Sequence edits in a minibinder against a bacterial folate-pathway kinase

The binder covers a surface formed by one face of a helix and the adjacent loops of bacterial 2-amino-4-hydroxy-6-hydroxymethyldihydropteridine pyrophosphokinase. All structures are models, and every statement about binding is a prediction drawn from the modelled interface rather than a measurement.

Target sequence: MTQTYLLLGGNVGRREKYLEKARRAIAGWPKSRLQRFSSIRETAPAGGVSKRFFLNQAAALLTDLKPMALLIWAKKTELELGRRRRERWGPREIDIDILLYGDQTIDHPFLQIPHPRLPERPFIKPLLAEAGL

Starting binder, 65 residues: MVIVLYKDSNGDVALKIFDNYEDAIKFMVKLYKKKTGKVVDEEAMEENQEELGFMLFDAEKDLNQ

Backbone model:
Amino acid sequence: MTQTYLLLGGNVGRREKYLEKARRAIAGWPKSRLQRFSSIRETAPAGGVSKRFFLNQAAALLTDLKPMALLIWAKKTELELGRRRRERWGPREIDIDILLYGDQTIDHPFLQIPHPRLPERPFIKPLLAEAGL
Amino acid sequence: MVIVLYKDSNGDVALKIFDNYEDAIKFMVKLYKKKTGKVVDEEAMEENQEELGFMLFDAEKDLNQ
């Protein structure tokens, strides 16, 4: 199994409940074992144009899913949990980002690992440390 | 069941699910025309999907590897 790290985030609705639903969904992913979560951290919206604060939580996951299969499961989970609708511009009930996949570097049009936003978002490293990195 | 990965209008990775391969290819051709103005027939789309900005997966074969 490969050690992976995810970032869960959401900025609309009952944000803690969406994070809980995401954790439960991820625990059910095939060939995977959810290890550990960080605490939940609130962050301000980027750019200051929105008043929607994000809740963020890191998760450590062991998986035998290959990187693209893991991405597909993450996107399916986002879709299934984000059923409300329909404003194109913004609210995200849940985002599930793949931050790290073992020691691999992946530069694919649909998947970049390490995640390109890691160096841009300093709040993530403390959360990864809490998840056991 | 067939899954298409693509980039949405914001450049974010998006996913769409289809019952069959033919409908997935038709979606890809239609979206490519909408985004680029170019027409690509279904055979060319199928053969060049990654170059044209798509990935297609068989949910039963590929998703549980």

Initially, binder residues Ile3, Leu5, Leu15, Phe57 and Leu63 surround Ile72 on the target helix, while Leu5, Lys7, Val13 and Met55 meet Phe110 in a target loop. Each variant is compared with the parent sequence, the most favorable design up to that point. Edits always refer to the binder.

Variant 1. Tyr6Leu, Ala14Thr and Asp62Glu replace a strand residue grazing target Phe110, another with no persistent contact, and a helix residue grazing target Ala69. Computed binding is essentially unchanged, and the parent sequence stays. Leu6 and Thr14 add no contact, Glu62 just reaches target Ile72, and binder Ile3 loses its packing there. These peripheral changes apparently matter little overall.

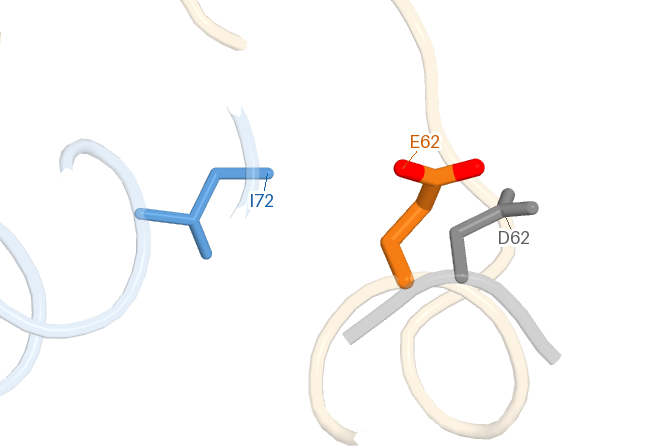
Asp62Glu beside target Ile72, with the old side chain gray, the new one orange and target residues blue. Throughout, dashed lines are the polar contacts of just the one model drawn; the text counts only contacts that most of the models share.

Variant 2. Asp12Ile removes a strand residue's salt bridge to target Arg92. It comes with Lys30Ser, away from the interface, and Asp62Glu, at the edge of target Ala69. The variant is expected to be a weaker binder and is dropped. The model cannot place it reliably, so its contacts are unknown. Isoleucine cannot pair with arginine, a possible but untested cause.

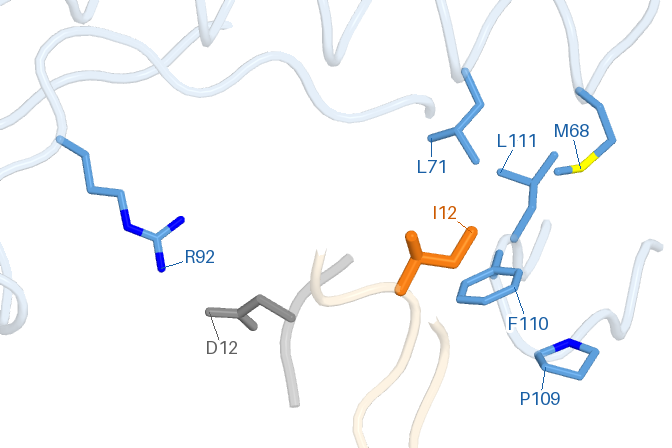
Asp12Ile, laid onto the earlier design's pose, with target Arg92, Pro109 and Phe110.

Variant 3. Lys7Leu, Val13Met and Met55Val alter three strand residues touching target Phe110. Lys7 also hydrogen-bonds to the target's Pro109 backbone, Val13 meets its Lys75, and Met55 its Met68 and His108. Gln65Met changes the terminus, which brushes target Lys31 and residues 64 to 66. The set is predicted to be severely damaging and is discarded. No dependable binding geometry emerges. Losing a hydrogen-bond donor while resizing two neighbors plausibly spoils the fit around Phe110.

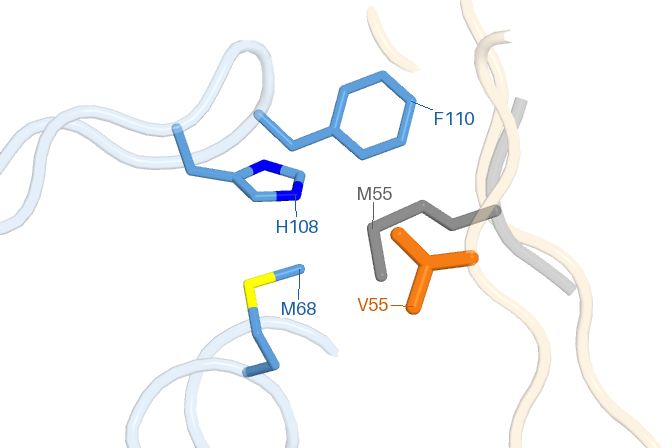
Met55Val with target Met68, His108 and Phe110.

Variant 4. Asp8Leu changes a first-strand residue that makes no lasting contact with the target. The edit is predicted to be tolerated, without a gain, and is not adopted. Leu8 now rests against Trp89 in a target loop, while binder Leu5 loses target Ile72. Leucine suits an aromatic surface, but one contact may simply offset the other.

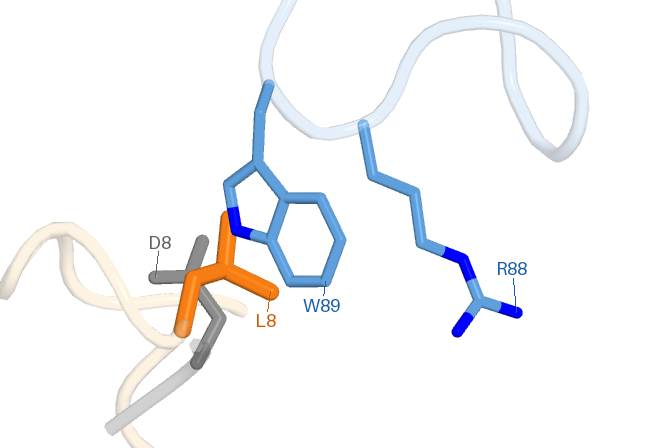
Asp8Leu with target Arg88 and Trp89.

Variant 5. Tyr6His and Asp62Glu change residues grazing target Phe110 and Ala69, respectively. Phe57Tyr alters a strand residue against target Met68 and Ile72, and Leu63Tyr a helix residue against Ile72 and Trp73. Computed binding goes down, so the parent sequence stands. Both tyrosines keep their packing partners, and binder Gln65 gains a backbone hydrogen bond to target Lys31. However, position 63 loses its backbone hydrogen bond to Trp73, and binder Ile3 and Leu5 leave Ile72. The larger side chains may crowd this patch.

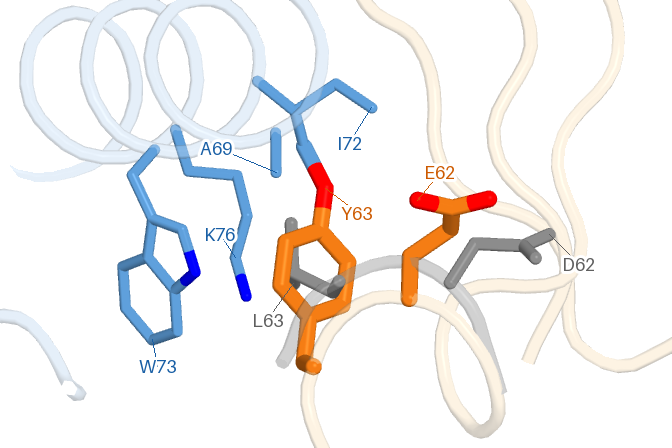
Leu63Tyr and Asp62Glu with target Ala69, Ile72, Trp73 and Lys76.

Variant 6. Leu5Ile, Tyr6Phe and Leu15Gln all fall in the sheet. Leu5 touches target Ile72 and Phe110, Tyr6 skims Phe110, and Leu15 lies across target Ile72, Lys75 and Lys76. Together they are expected to reduce affinity sharply, and none is kept. The complex is too uncertain to assign contacts. A polar amide may be a poor partner for isoleucine and the hydrocarbon stems of the lysines, though altered branching at position 5 could also contribute.

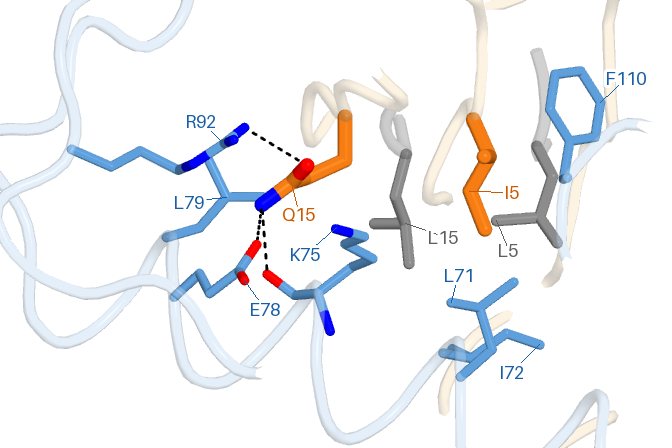
Leu15Gln and Leu5Ile with target Ile72, Lys75, Leu79 and Phe110.

Variant 7. Lys30Ser shortens a first-helix residue that does not engage the target. It is computed to be neutral and is set aside. Ser30 makes no contact either. This result points suspicion in variant 2 toward Asp12Ile, since Asp62Glu also appears in the neutral variant 1.

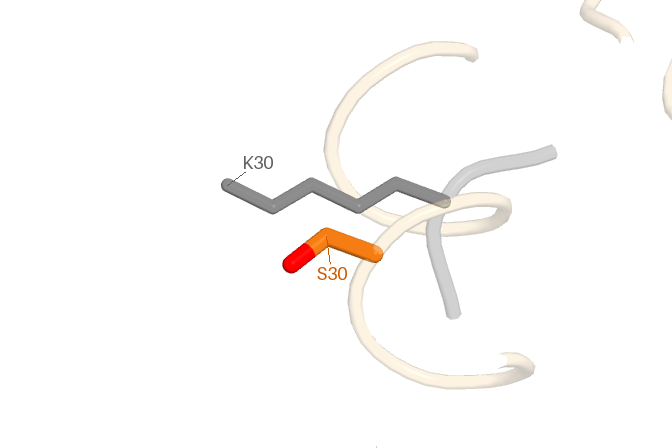
Lys30Ser, with no target residue close enough to draw.

Variant 8. Tyr6Leu changes the residue skimming target Phe110, while Asp8Leu and, in the second helix, Glu50Val replace acids with no regular partner on the target. This variant is expected to be a stronger binder and becomes the parent sequence. Leu6 still skims Phe110, Leu8 meets target Trp89, and Val50 meets target Pro109. Binder Leu5 moves from target Ile72 to Leu71. Nonpolar cover on two target loops is a likely benefit. Asp8Leu alone does little, but Val50's share is not isolated.

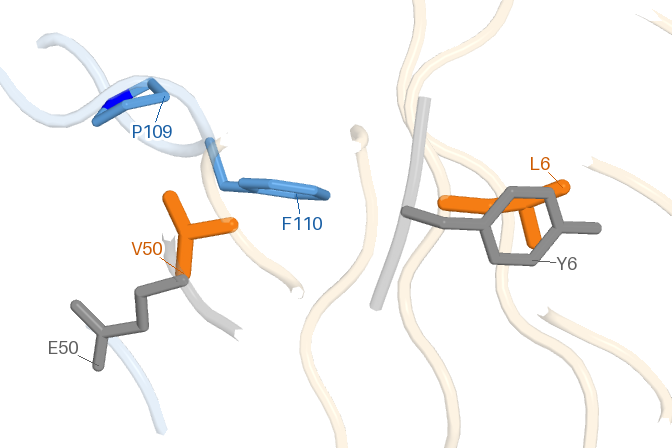
Glu50Val and Tyr6Leu with target Pro109 and Phe110.

Variant 9. Leu8Phe enlarges the residue on target Trp89, and Leu15Ile reshapes the one on target Lys75 and Lys76. Gln65Arg replaces a residue whose backbone hydrogen-bonds to that of target Lys66. The combination is computed to be unfavorable and is not retained. Phe8 stays on Trp89, joined by binder Phe27. Ile15 adds target Leu79, and binder Lys7 gains packing against target Pro109. Against this, the Lys66 bond disappears, as do binder Leu63's bond to target Trp73 and Leu5's contact with target Leu71. The losses may outweigh the added packing.

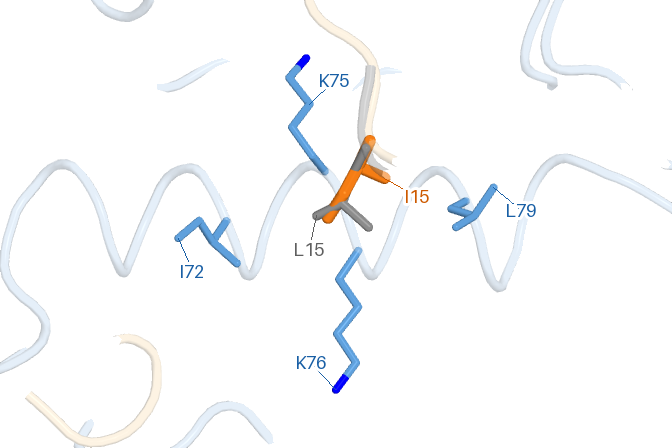
Leu15Ile with target Ile72, Lys75, Lys76 and Leu79.

Variant 10. Ser9Lys, Phe18Ile and Lys30Ser change loop, strand and helix positions off the interface, and Asp62Glu lengthens the residue grazing target Ala69. Computed binding goes up, and all four enter the parent sequence. Of the four, only Glu62 contacts the target, lying against Ile72 and making a backbone hydrogen bond to Trp73, both roles that binder Leu63 gives up. Binder Leu5 and Leu15 return to Ile72, with Leu5 leaving target Leu71. Better enclosure of Ile72 may explain the gain, but earlier variants carrying Asp62Glu show none, so it cannot take sole credit.

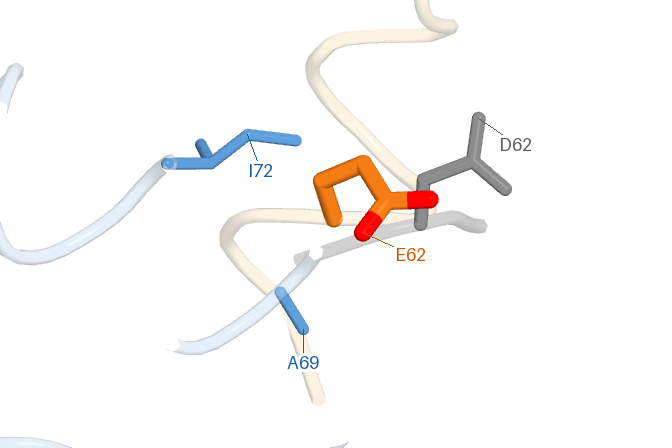
Asp62Glu with target Ala69 and Ile72.

Variant 11. Lys7Ile replaces the residue that bonds to the target's Pro109 backbone and lies on its Phe110. Ala14Ser alters one now touching target Trp89, Phe54Ile one skimming Phe110, and Gln65Arg one against target Lys31. A much weaker binder is expected, and the parent sequence is kept. The binder shifts, and Ile7, Ser14 and Ile54 make only glancing contacts. Binder Leu5, Leu6 and Met55 lose target Phe110, Trp89 and Met68, respectively, and Arg65 sits against the like-charged target Lys66. Loss of the Lys7 bond and charge repulsion are both plausible causes.

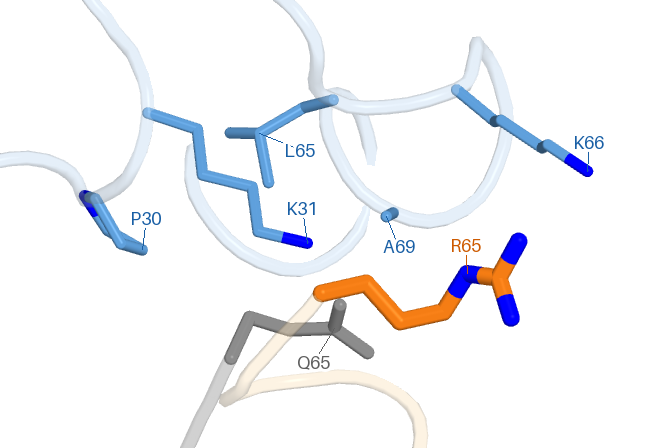
Gln65Arg with target Lys31, Leu65 and Lys66.

Variant 12. Met28Ala trims a first-helix residue with no sustained target contact. Predicted affinity holds level, and the edit is left out. Ala28 also stays clear of the target. Binder Asp12 regains its salt bridge to target Arg92, which the parent sequence lacks, while binder Glu62 loses its bond to target Trp73. The two changes may cancel, or each may be minor.

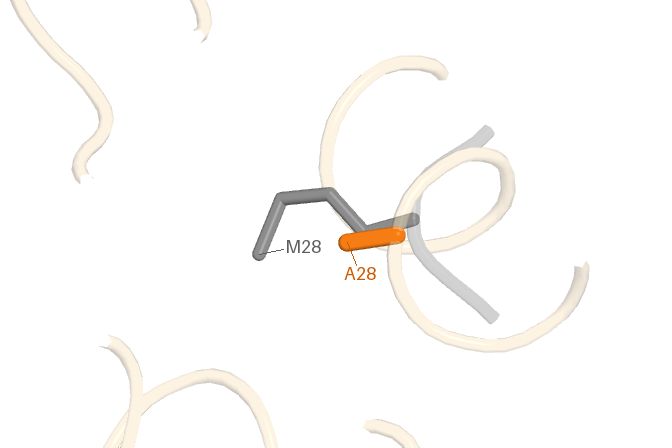
Met28Ala, with no target residue within drawing range.

Variant 13. Ala14Thr enlarges a strand residue lying against target Trp89, while Glu60Gln and Lys61Ala remove third-helix charges outside the interface. The edits are expected to reduce affinity and go no further. None of the new residues holds a target contact, and binder Leu6 also loses Trp89. Threonine is tolerated in variant 1, where the original alanine has no partner, so its branched side chain may interfere only once Trp89 sits close. The helix edits cannot be excluded.

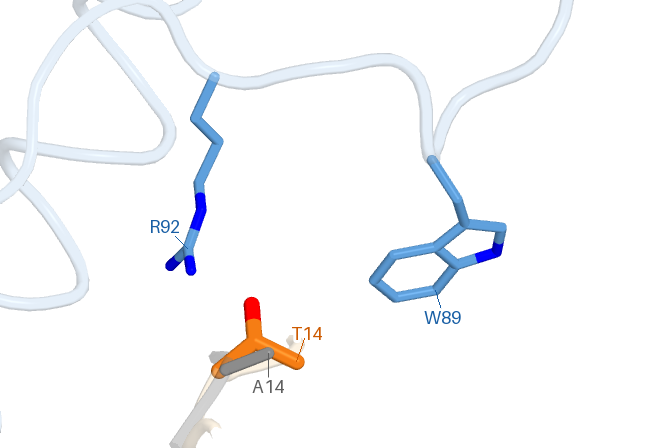
Ala14Thr with target Trp89 and Arg92.

Variant 14. Ile3Val shortens a residue grazing target Ile72, and Lys7Ser the one engaging target Pro109 and Phe110. Leu15Thr alters the contact with target Ile72, Lys75 and Lys76, and Leu63Arg that with Trp73 and Lys76. Computed binding goes down steeply, and the variant is abandoned. Its position on the target is unresolved. Shorter, polar residues at 7 and 15 probably sacrifice packing, and Arg63 could repel Lys76.

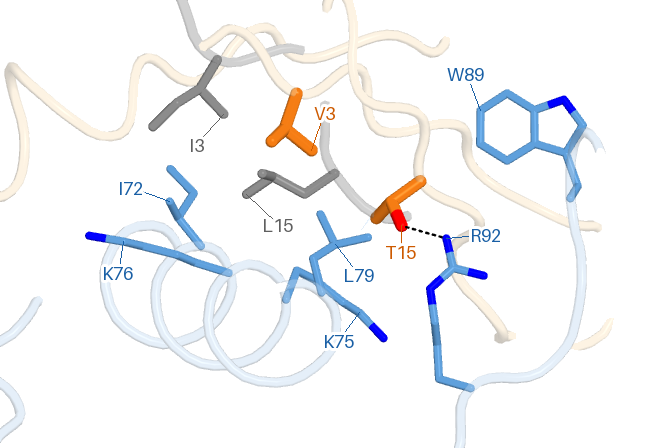
Leu15Thr and Ile3Val with target Ile72, Lys75, Lys76 and Leu79.

Variant 15. Leu31Glu introduces an acid at a first-helix position with no stable target contact. The edit is predicted to be advantageous and joins the parent sequence. Binder Glu31 both lies against target Trp89 and hydrogen-bonds to it. As the only edit, it accounts for the gain, probably because its methylenes can meet the indole ring while its carboxylate accepts a bond from the ring NH.

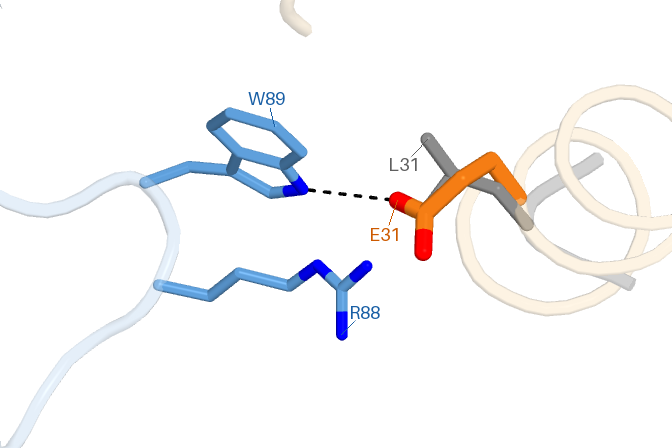
Leu31Glu with target Arg88 and Trp89.

Variant 16. Asp19Glu and Val39Thr in loops and Asn48His in the second helix change residues that lie off the target. No appreciable change in affinity is expected, and the parent sequence remains. The replacements form no contacts, consistent with their having little influence on the interface.

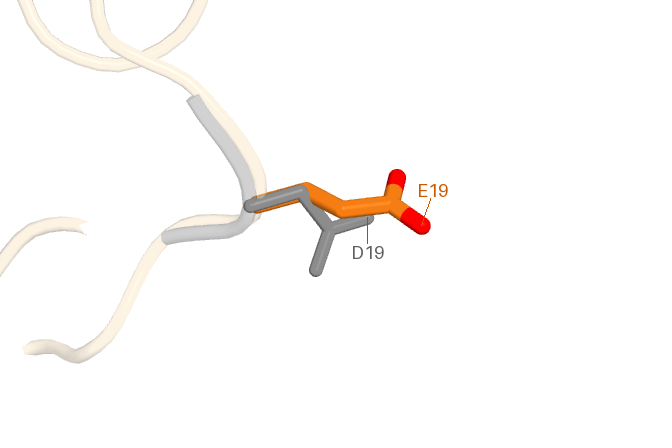
Asp19Glu, with no target residue near enough to show.

Variant 17. Lys33Arg exchanges one basic residue for another at a non-contacting position in the first helix. Computed binding stays about the same, so the edit is not taken up. Arg33 finds no partner on the target, and binder Leu5 loses target Ile72 without evident cost.

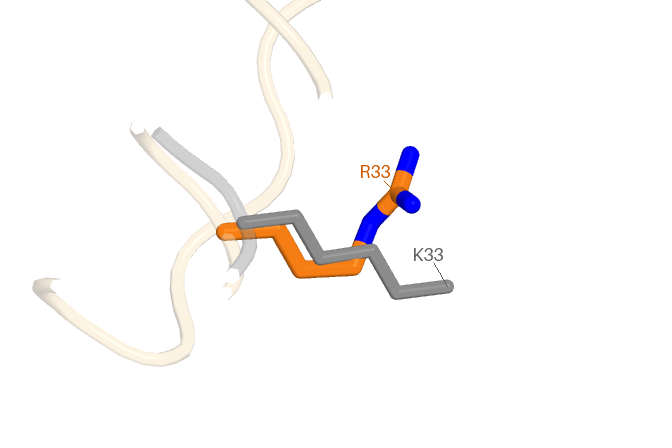
Lys33Arg, with no target residue in the immediate vicinity.

The best design overall is variant 15, which is expected to be a much stronger binder than the starting sequence. It carries Tyr6Leu, Asp8Leu, Ser9Lys, Phe18Ile, Lys30Ser, Leu31Glu, Glu50Val and Asp62Glu, and its interface is modelled with confidence.

Final binder: MVIVLLKLKNGDVALKIIDNYEDAIKFMVSEYKKKTGKVVDEEAMEENQVELGFMLFDAEKELNQ

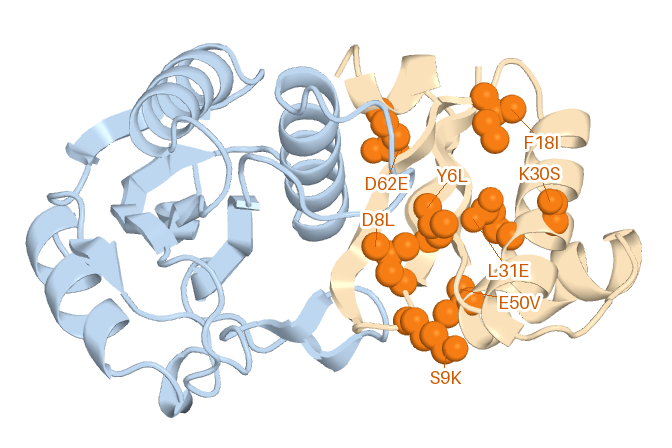
The final complex, with the target pale blue, the binder pale orange and side chains that differ from the start as orange spheres.

The predictions favor a largely nonpolar face over target Ile72 and Phe110, supplied by binder Leu5, Val13, Leu15, Met55 and Phe57, with Glu62 beside Ile72 and Leu63 against target Trp73 and Lys76. At the target's Pro109 loop, they favor a long hydrogen-bond donor at position 7 and a small nonpolar residue at 50. Target Trp89 offers a further patch, covered by binder Leu6, Leu8, Phe27 and a small Ala14. A hydrogen-bond acceptor there, Glu31, is the one edit shown on its own to improve computed binding.

The predictions disfavor replacing binder Lys7 or Leu15, enlarging Ala14 once it meets Trp89, and placing tyrosine or arginine at 63 or arginine at 65 near the target's lysines. These cautions all come from combined edits, so each is provisional. Added contacts alone do not ensure a predicted gain, and the favored designs extend onto the target's loops while keeping the central nonpolar face intact.